The target is a restriction endonuclease type IV Mrr domain-containing protein from Thermoprotei, possibly a single domain of it.

Target sequence: MTLARVRYLQKQLIKRYGIIGKVASRYLEAGLSVRIRHPTRLGDAHIIVQGNGNRLVVEVYTSPKPLHPRDVQAVAEKAKLLNSKPVIVIYSGGRLKSRVTKEALEEATRLQVKIKRV

Starting nanobody, numbered sequentially rather than by an antibody scheme: DVQLVESGGGLVQAGGSLRLSCAASGFTISSRDMYWGRQAPGKGREWVSGIDSEDGDTYYASSVKGRFTISRDNAKNTLYLQMNNLKPEDTALYYCATDVNTEVISPNNKLYWGQGTQVTVSS

Computed backbone of the complex, before any changes:
């Protein structure tokens, strides 16, 4: 049952939410629970991931512009509001080095924001 | 209270057809994703089909695709499973289901299940 149900949920997430849904489906594969586009006073959280005693706010960055320190700060504020750990997932066509400036990486370290690539 | 009551099962010859119904109460069927599952003797429950609450798109396990059709009648608050070209391996107790927690998406999310309706396909 689990494999067919996982496949169903993955297809549904991608259809409803596009790239955000694709990122969320990877957390489903890990057996974690997700909420998509959860509203907050700071704007929607793209993905809230919950399981194994952890709660993550995951923001999917698809812009061709390099990630700016202000983008990192915005995710950290949203995660603080939701009592969660902040994660940025950079979704691009494979050129991750050009997508994150040194300044943004330093800000992520300072604010304990995890940056992942897909 | 969420209640799901399945009906329409029975004994049918291989190659035959059956239409299962699931009467829902305690919620509006169009507000939730709905599923059919089945449990054959000596096996765990198998997810069979689902229907998306928002757009009505339908999904099927590979073992039933092309033979089974899930649908709903929102006015009657009822879910259906049309089963065509039935095979002996389709013999099972068939359940309709919906998620207990509708705010969370998880393959391990707890489900409300009905009591089931028996389908027996003779060779």
């Amino acid at each position: 049952m689990t494999l067919a149900r996982v496949r169903y949920l993955q297809k549904q997430l991608i259809k409803r939410y596009g790239i955000i849904g694709k990122v969320a489906s990877r957390y489903l594969e890990a057996g974690l629970s997700v909420r998509i586009r959860h509203p907050t006073r700071l704007g929607d959280a793209h993905i809230i991931v919950q399981g194994n005693g952890n709660r993550l706010v995951v923001e999917v960055y698809t812009s061709p512009k390099p990630l700016h320190p202000r983008d990192v700060q915005a995710v950290a504020e949203k995660a603080k509001l939701l009592n969660s750990k902040p994660v940025i997932v950079i979704y691009s066509g494979g050129r991750l080095k050009s997508r994150v400036t040194k300044e943004a990486l330093e800000e992520a370290t300072r604010l304990q924001v995890k940056i992942k690539r897909v | 209270d969420v209640q799901l009551v399945e009906s329409g099962g029975g004994l049918v010859q291989a190659g035959g057809s059956l239409r299962l119904s699931c009467a829902a109460s305690g919620f509006t069927i169009s507000s939730r994703d709905m599923y059919w599952g089945r449990q054959a003797p000596g096996k765990g429950r198998e997810w069979v089909s689902g229907i998306d609450s928002e757009d009505g798109d339908t999904y099927y396990a590979s073992s039933v695709k092309g033979r089974f059709t899930i649908s709903r009648d929102n006015a009657k608050n009822t879910l259906y499973l049309q089963m065509n070209n039935l095979k002996p391996e389709d013999t099972a107790l068939y359940y309709c289901a919906t998620d207990v927690n509708t705010e969370v998406i998880s393959p391990n999310n707890k489900l409300y299940w009905g009591q089931g309706t028996q389908v027996t396909v003779s060779s």

All structures and effects on binding described here are computed predictions, not measurements.

Round 1 makes the CDR3 mutation I105L, and predicted affinity falls. The original isoleucine nestles among the target's L9, L13, L28 and V34, and its backbone hydrogen-bonds to that of V34. With leucine, the nanobody cannot be placed reliably on the target. The two side chains are similar in size and hydrophobicity, which suggests that this patch is sensitive to shape. The starting design remains the template, the best design so far, on which each new mutation is made.

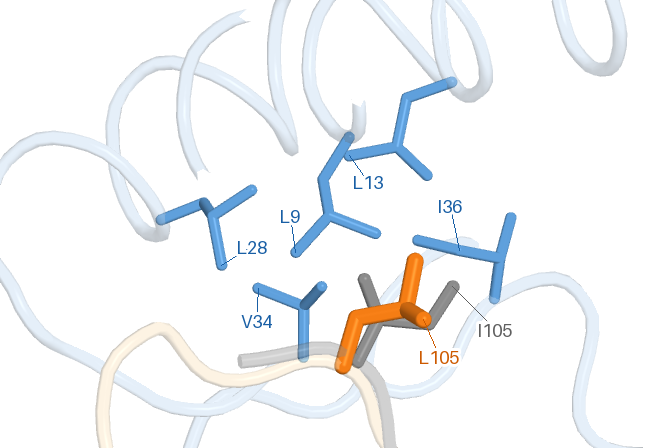
I105L beside the target's L9, L13, L28 and V34, with the old side chain in gray, the new one in orange and target residues in blue. In every panel, a dashed line is a polar contact in that particular model; the discussion ignores those that don't recur across predictions.

In round 2, E103A in CDR3 leaves predicted affinity about where it was. The glutamate forms a salt bridge with the target's R35, whereas alanine only grazes V34 and R35. The bridge seems to add little, perhaps because the attraction barely repays the cost of taking water away from the charges. The template keeps E103.

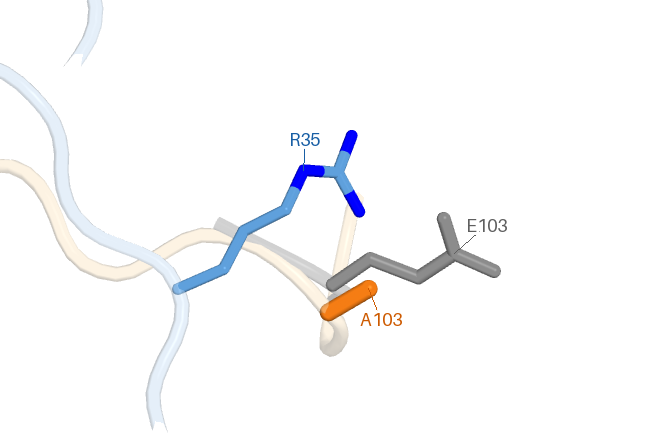
E103A next to R35 of the target.

Round 3 combines D52E in CDR2 with I105G in CDR3, and the pair is computed to be strongly unfavorable. In the template, D52 hydrogen-bonds to the target's Q12 and forms a salt bridge with its R16. Glutamate carries that charge farther out, while glycine at 105 removes the side chain that covers the hydrophobic patch. Either could explain why no dependable binding mode emerges, and both are discarded.

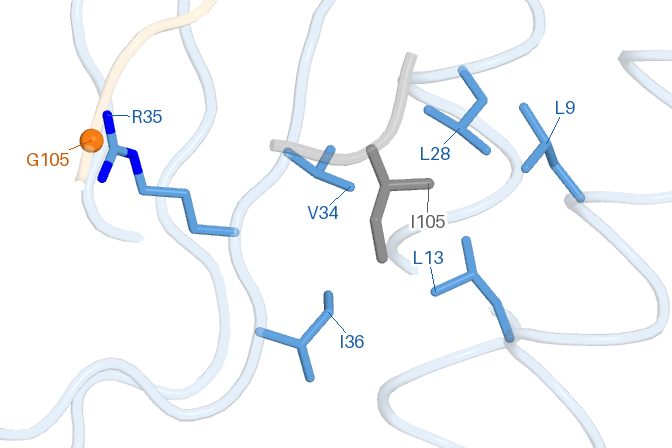
I105G, with the variant laid onto the earlier design's pose, near the target's L9, L13, L28 and V34.

With G50L in CDR2, in round 4, predicted affinity falls sharply. The glycine lies just within reach of the target's Y8, a ring that the binder's Y35, W47 and Y59 already contact. The leucine variant has no well-defined position on the target, plausibly because there is no room here for an added side chain. Glycine stays.

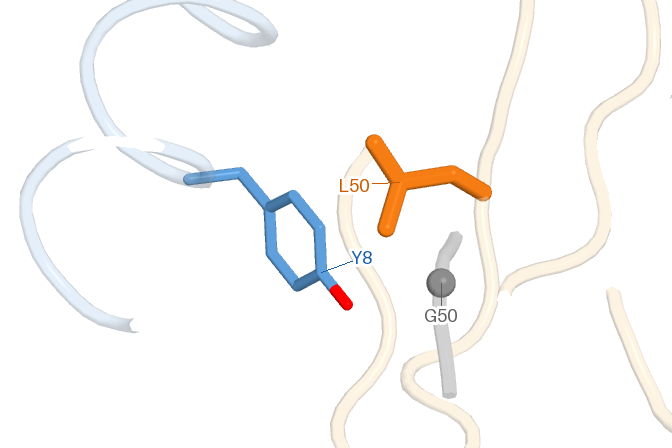
G50L and the target's Y8.

Round 5 introduces D99Y in CDR3, which is expected to hurt badly. The aspartate makes a salt bridge with the target's R5, and the complex becomes uncertain once it is replaced. Tyrosine both removes the negative charge and adds bulk, so lost attraction and crowding are each possible causes. The template is unchanged.

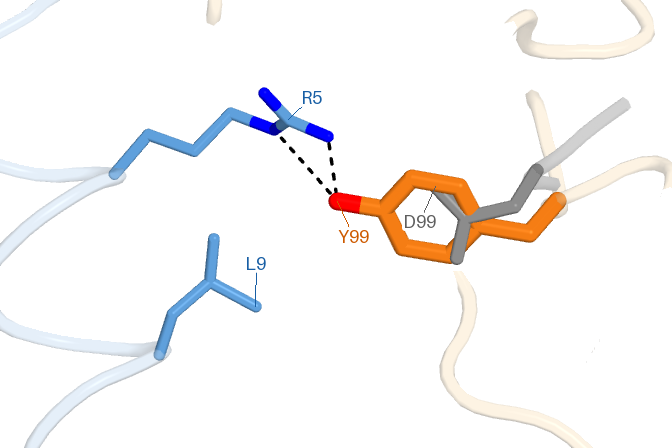
D99Y with the target's R5 and L9.

Y59R, the CDR2 mutation of round 6, is computed to be unfavorable. The tyrosine rests against Y8 and K11 on the target's helix, but the arginine variant yields no trustworthy arrangement. It probably suffers from trading an aromatic surface for a positive charge beside a helix already rich in lysine and arginine. Y59 is retained.

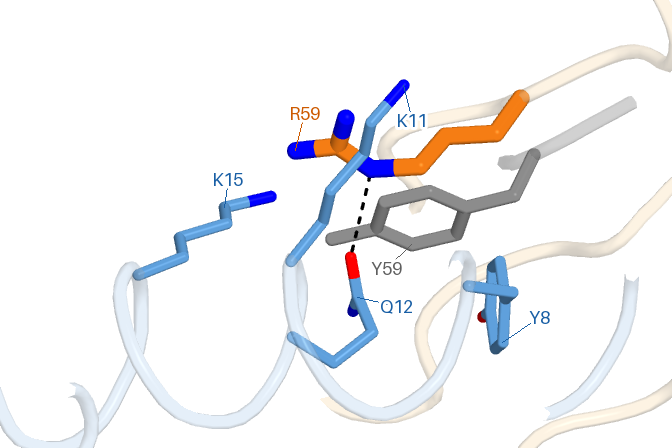
Y59R alongside the target's Y8, K11, Q12 and K15.

Round 7 tests D52F in CDR2, and predicted affinity falls steeply. Phenylalanine can reproduce neither the aspartate's hydrogen bond to the target's Q12 nor its salt bridge to R16, and no convincing complex is found. A large nonpolar ring appears ill suited to these polar partners, and the template keeps D52.

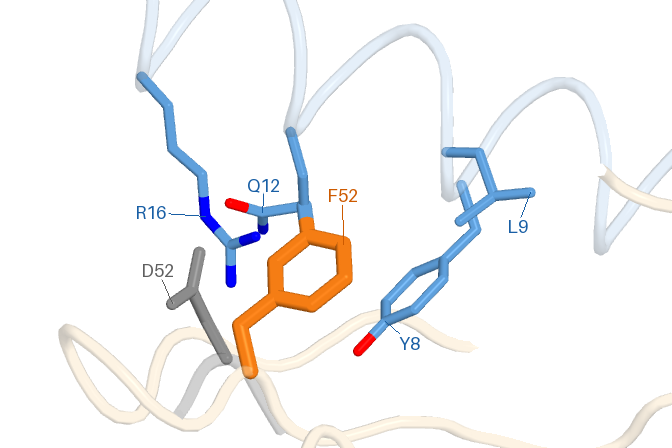
D52F among the target's Y8, L9, Q12 and R16.

In round 8, S106I in CDR3 is expected to hurt. The serine sits against S33 on a strand of the target, while the isoleucine variant cannot be positioned with confidence. A larger, branched side chain may keep the loop from lying close to that strand. The mutation is dropped.

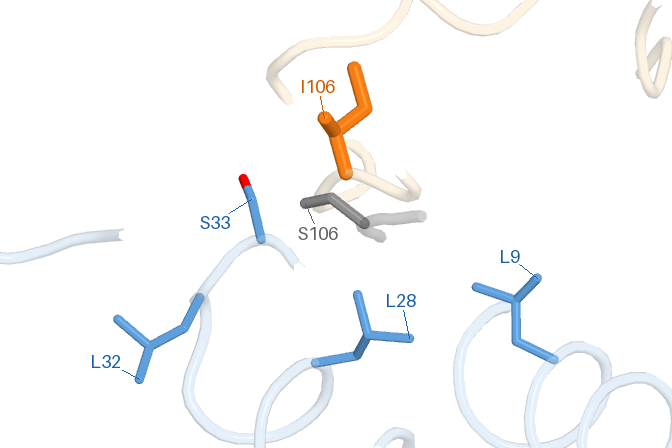
S106I near the target's L9, L28, L32 and S33.

Round 9 pairs V100K with L111I, both in CDR3, and predicted affinity falls. In the template, V100 has no consistent contact with the target, and L111 leans on the target's R5. The variant's placement is too uncertain to show what replaces this arrangement. Lysine might disturb the loop, or isoleucine might fit less well against the arginine, but their effects cannot be separated. Neither is kept.

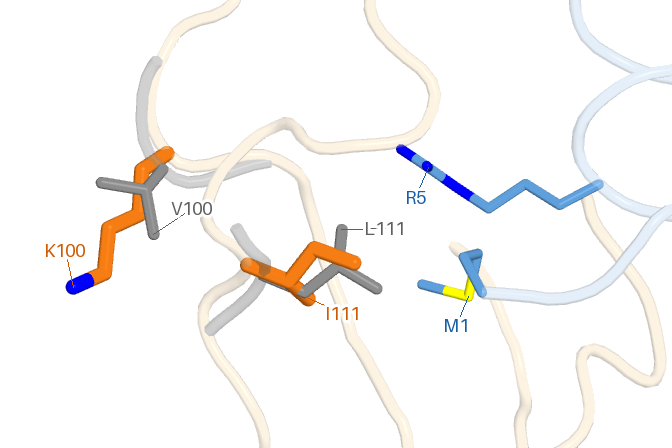
V100K and L111I with the target's M1 and R5.

Round 10 tries E103Q in CDR3, which is computed to be roughly neutral. Glutamine gives up the salt bridge to the target's R35 and only brushes V34 and R35. Elsewhere, the binder's W47 and W113 lose contact with the target's M1. As with alanine, the charge at 103 looks dispensable, but removing it brings no clear gain, so the template stands.

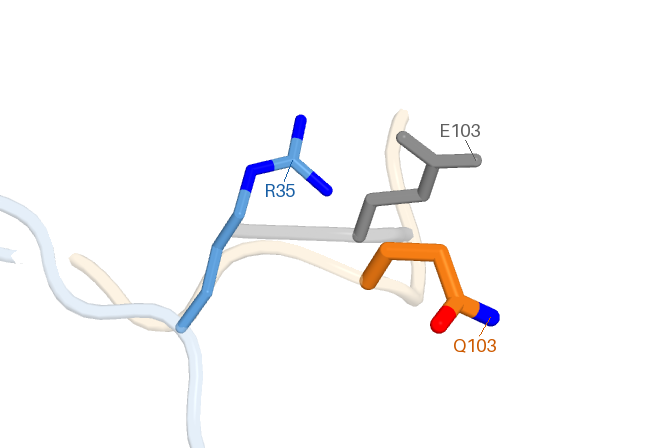
E103Q beside the target's R35.

Round 11 brings I105Y and N108K into CDR3, and predicted affinity rises. Tyrosine preserves the backbone hydrogen bond to the target's V34 and the contacts with L13 and V34. It leaves the target's L9 and L28 but reaches Q12, Y17 and I36, and it hydrogen-bonds to R16 and Y17. Lysine at 108 only skims the target's R5 and G31, much as asparagine skimmed G31, and the binder's V104 loses its contact with the target's S33.

The contacts point toward tyrosine, whose ring can cover nonpolar surface while its hydroxyl meets polar neighbors. Neither mutation is tested alone, however, so the gain belongs to the pair. The double mutant becomes the template.

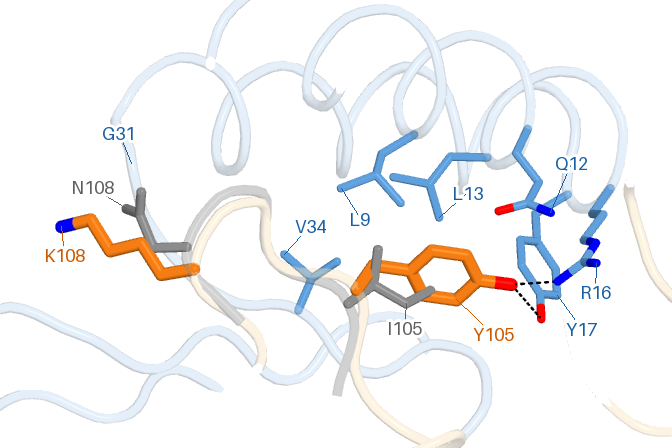
I105Y and N108K, with target residues including Q12, L13, R16, Y17, G31 and V34.

On this template, L111K in CDR3 makes little difference to predicted affinity in round 12. Where leucine lay against the target's R5, lysine puts a like charge nearby. The binder's P107 and N109 lose their backbone hydrogen bonds to R5, and its D33 loses a hydrogen bond to the target's Y8. These changes look costly, so the contacts do not explain the neutral result. Leucine is retained.

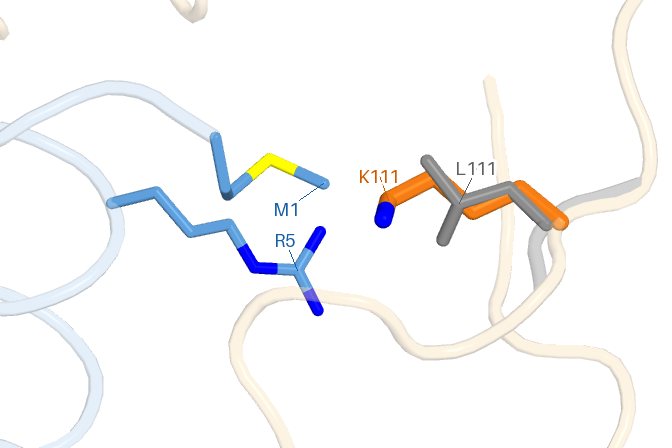
L111K with M1 and R5 of the target.

Round 13 makes S106F in CDR3, and the mutation is computed to be highly unfavorable. In the current template, serine both touches and hydrogen-bonds to the target's S33. Phenylalanine lacks the hydroxyl and is much larger, and the variant finds no settled binding mode. Together with S106I, this suggests a tight space suited to a small polar residue. Serine stays.

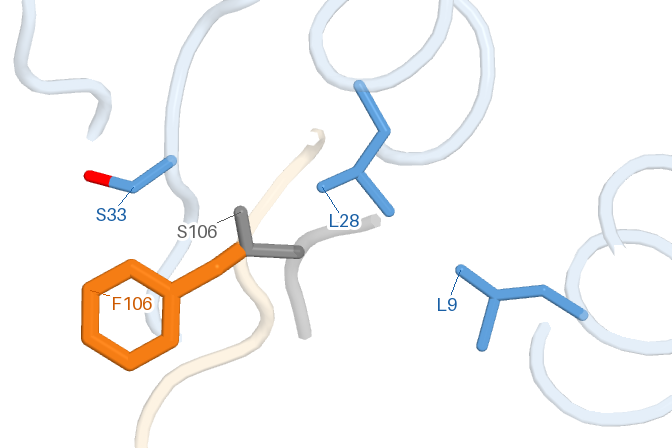
S106F near the target's L9, L28 and S33.

E54R in CDR2, tested in round 14, is expected to help. The glutamate lies against the target's R16 and forms a salt bridge with it. Arginine remains against R16, despite their like charges, and adds a hydrogen bond to the target's Y17. Charge alone would suggest the opposite outcome. The longer reach and new bond may compensate, although the contacts offer only a partial explanation. R54 joins the template.

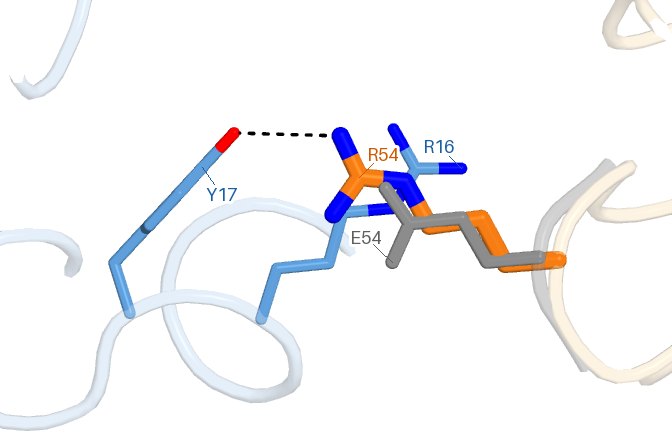
E54R beside the target's R16 and Y17.

In round 15, predicted affinity rises with N109G in CDR3. Both asparagine and glycine hydrogen-bond to the target's R5 through the backbone, so the contact changes lie elsewhere. The binder's D33 now rests against the target's Y8, and its P107 against the target's G31, while its Y59 takes over from D33 in hydrogen-bonding to the target's Q12. Hydrogen bonds from the binder's Y105 and P107, to the target's Y17 and R5 respectively, disappear. Glycine permits backbone angles that other residues find difficult, and it may let the loop settle with less strain. G109 is carried forward.

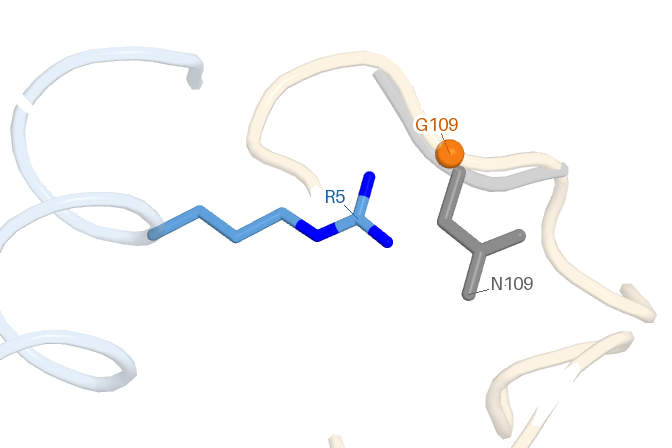
N109G and the target's R5.

Round 16 joins Y59W in CDR2 to Y105L in CDR3, and predicted affinity falls a long way. The template's Y59 contacts the target's Y8 and K11 and hydrogen-bonds to Q12 and K15. Its Y105 lies against the target's L13, Y17, V34 and I36 and hydrogen-bonds to R16. Both replacements remove a hydroxyl and alter the shape, and no reliable complex results. Leucine at 105 was also unfavorable in round 1, but its share of this loss is unknown. Both tyrosines stay.

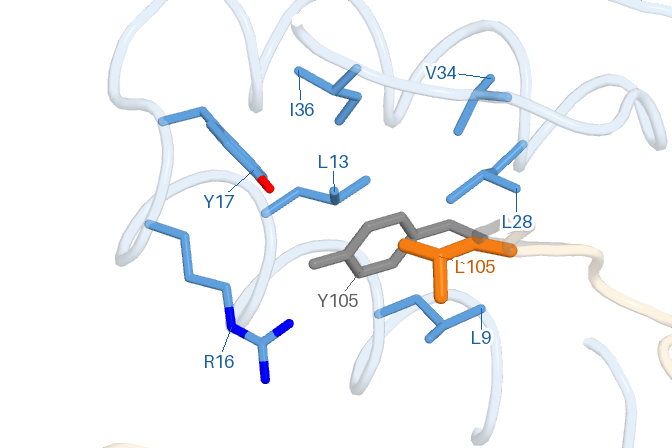
Y105L among target residues including L13, R16, Y17, V34 and I36.

Round 17 places G50P in CDR2, which is computed to be unfavorable. Proline makes fuller contact with the target's Y8 than glycine does, and the hydrogen bond to the target's Q12 shifts from the binder's Y59 back to its D33. More contact need not mean a better fit. As with leucine, added bulk may crowd this spot, and proline may also strain the backbone. The template keeps G50.

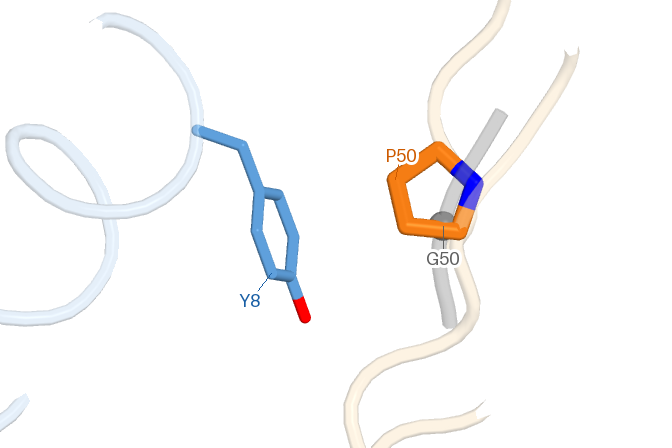
G50P next to the target's Y8.

The best design overall is the template from round 15. It carries E54R, I105Y, N108K and N109G, its interface is modelled with confidence, and its predicted affinity is far above that of the starting nanobody.

Final sequence: DVQLVESGGGLVQAGGSLRLSCAASGFTISSRDMYWGRQAPGKGREWVSGIDSRDGDTYYASSVKGRFTISRDNAKNTLYLQMNNLKPEDTALYYCATDVNTEVYSPKGKLYWGQGTQVTVSS

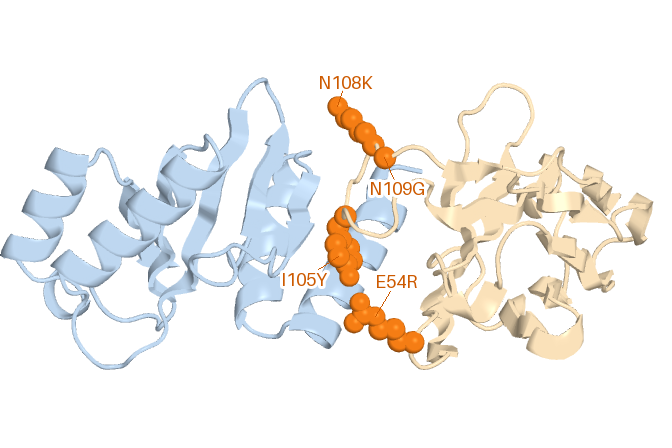
The whole final complex, with the target in pale blue, the binder in pale orange and the side chains that differ from the start as orange spheres.

For this target, the predictions favor a binder that meets the basic helix with acidic and aromatic side chains. The binder's D99 pairs with the target's R5, while its D33, D52, D55 and D57 face the target's K15 and R16. The binder's Y35, W47 and Y59 gather around the target's Y8, with glycine preferred at neighboring binder position 50, and framework residues R45 and W113 meet the target's M1. Of these binder positions, only 50, 52, 59 and 99 are tested by mutation.

In CDR3, the favored arrangement has tyrosine at 105, introduced together with K108, spanning the target's helix and strand while keeping its backbone bond to the target's V34. A small polar serine is preferred at 106 and glycine at 109.

The predictions argue against bulk at binder positions 50 and 106, aromatic rings in place of D52 or D99, arginine at 59 and leucine at 105. They do not require every possible salt bridge: position 103 tolerates neutral residues, and position 54 favors arginine over glutamate even beside the target's R16.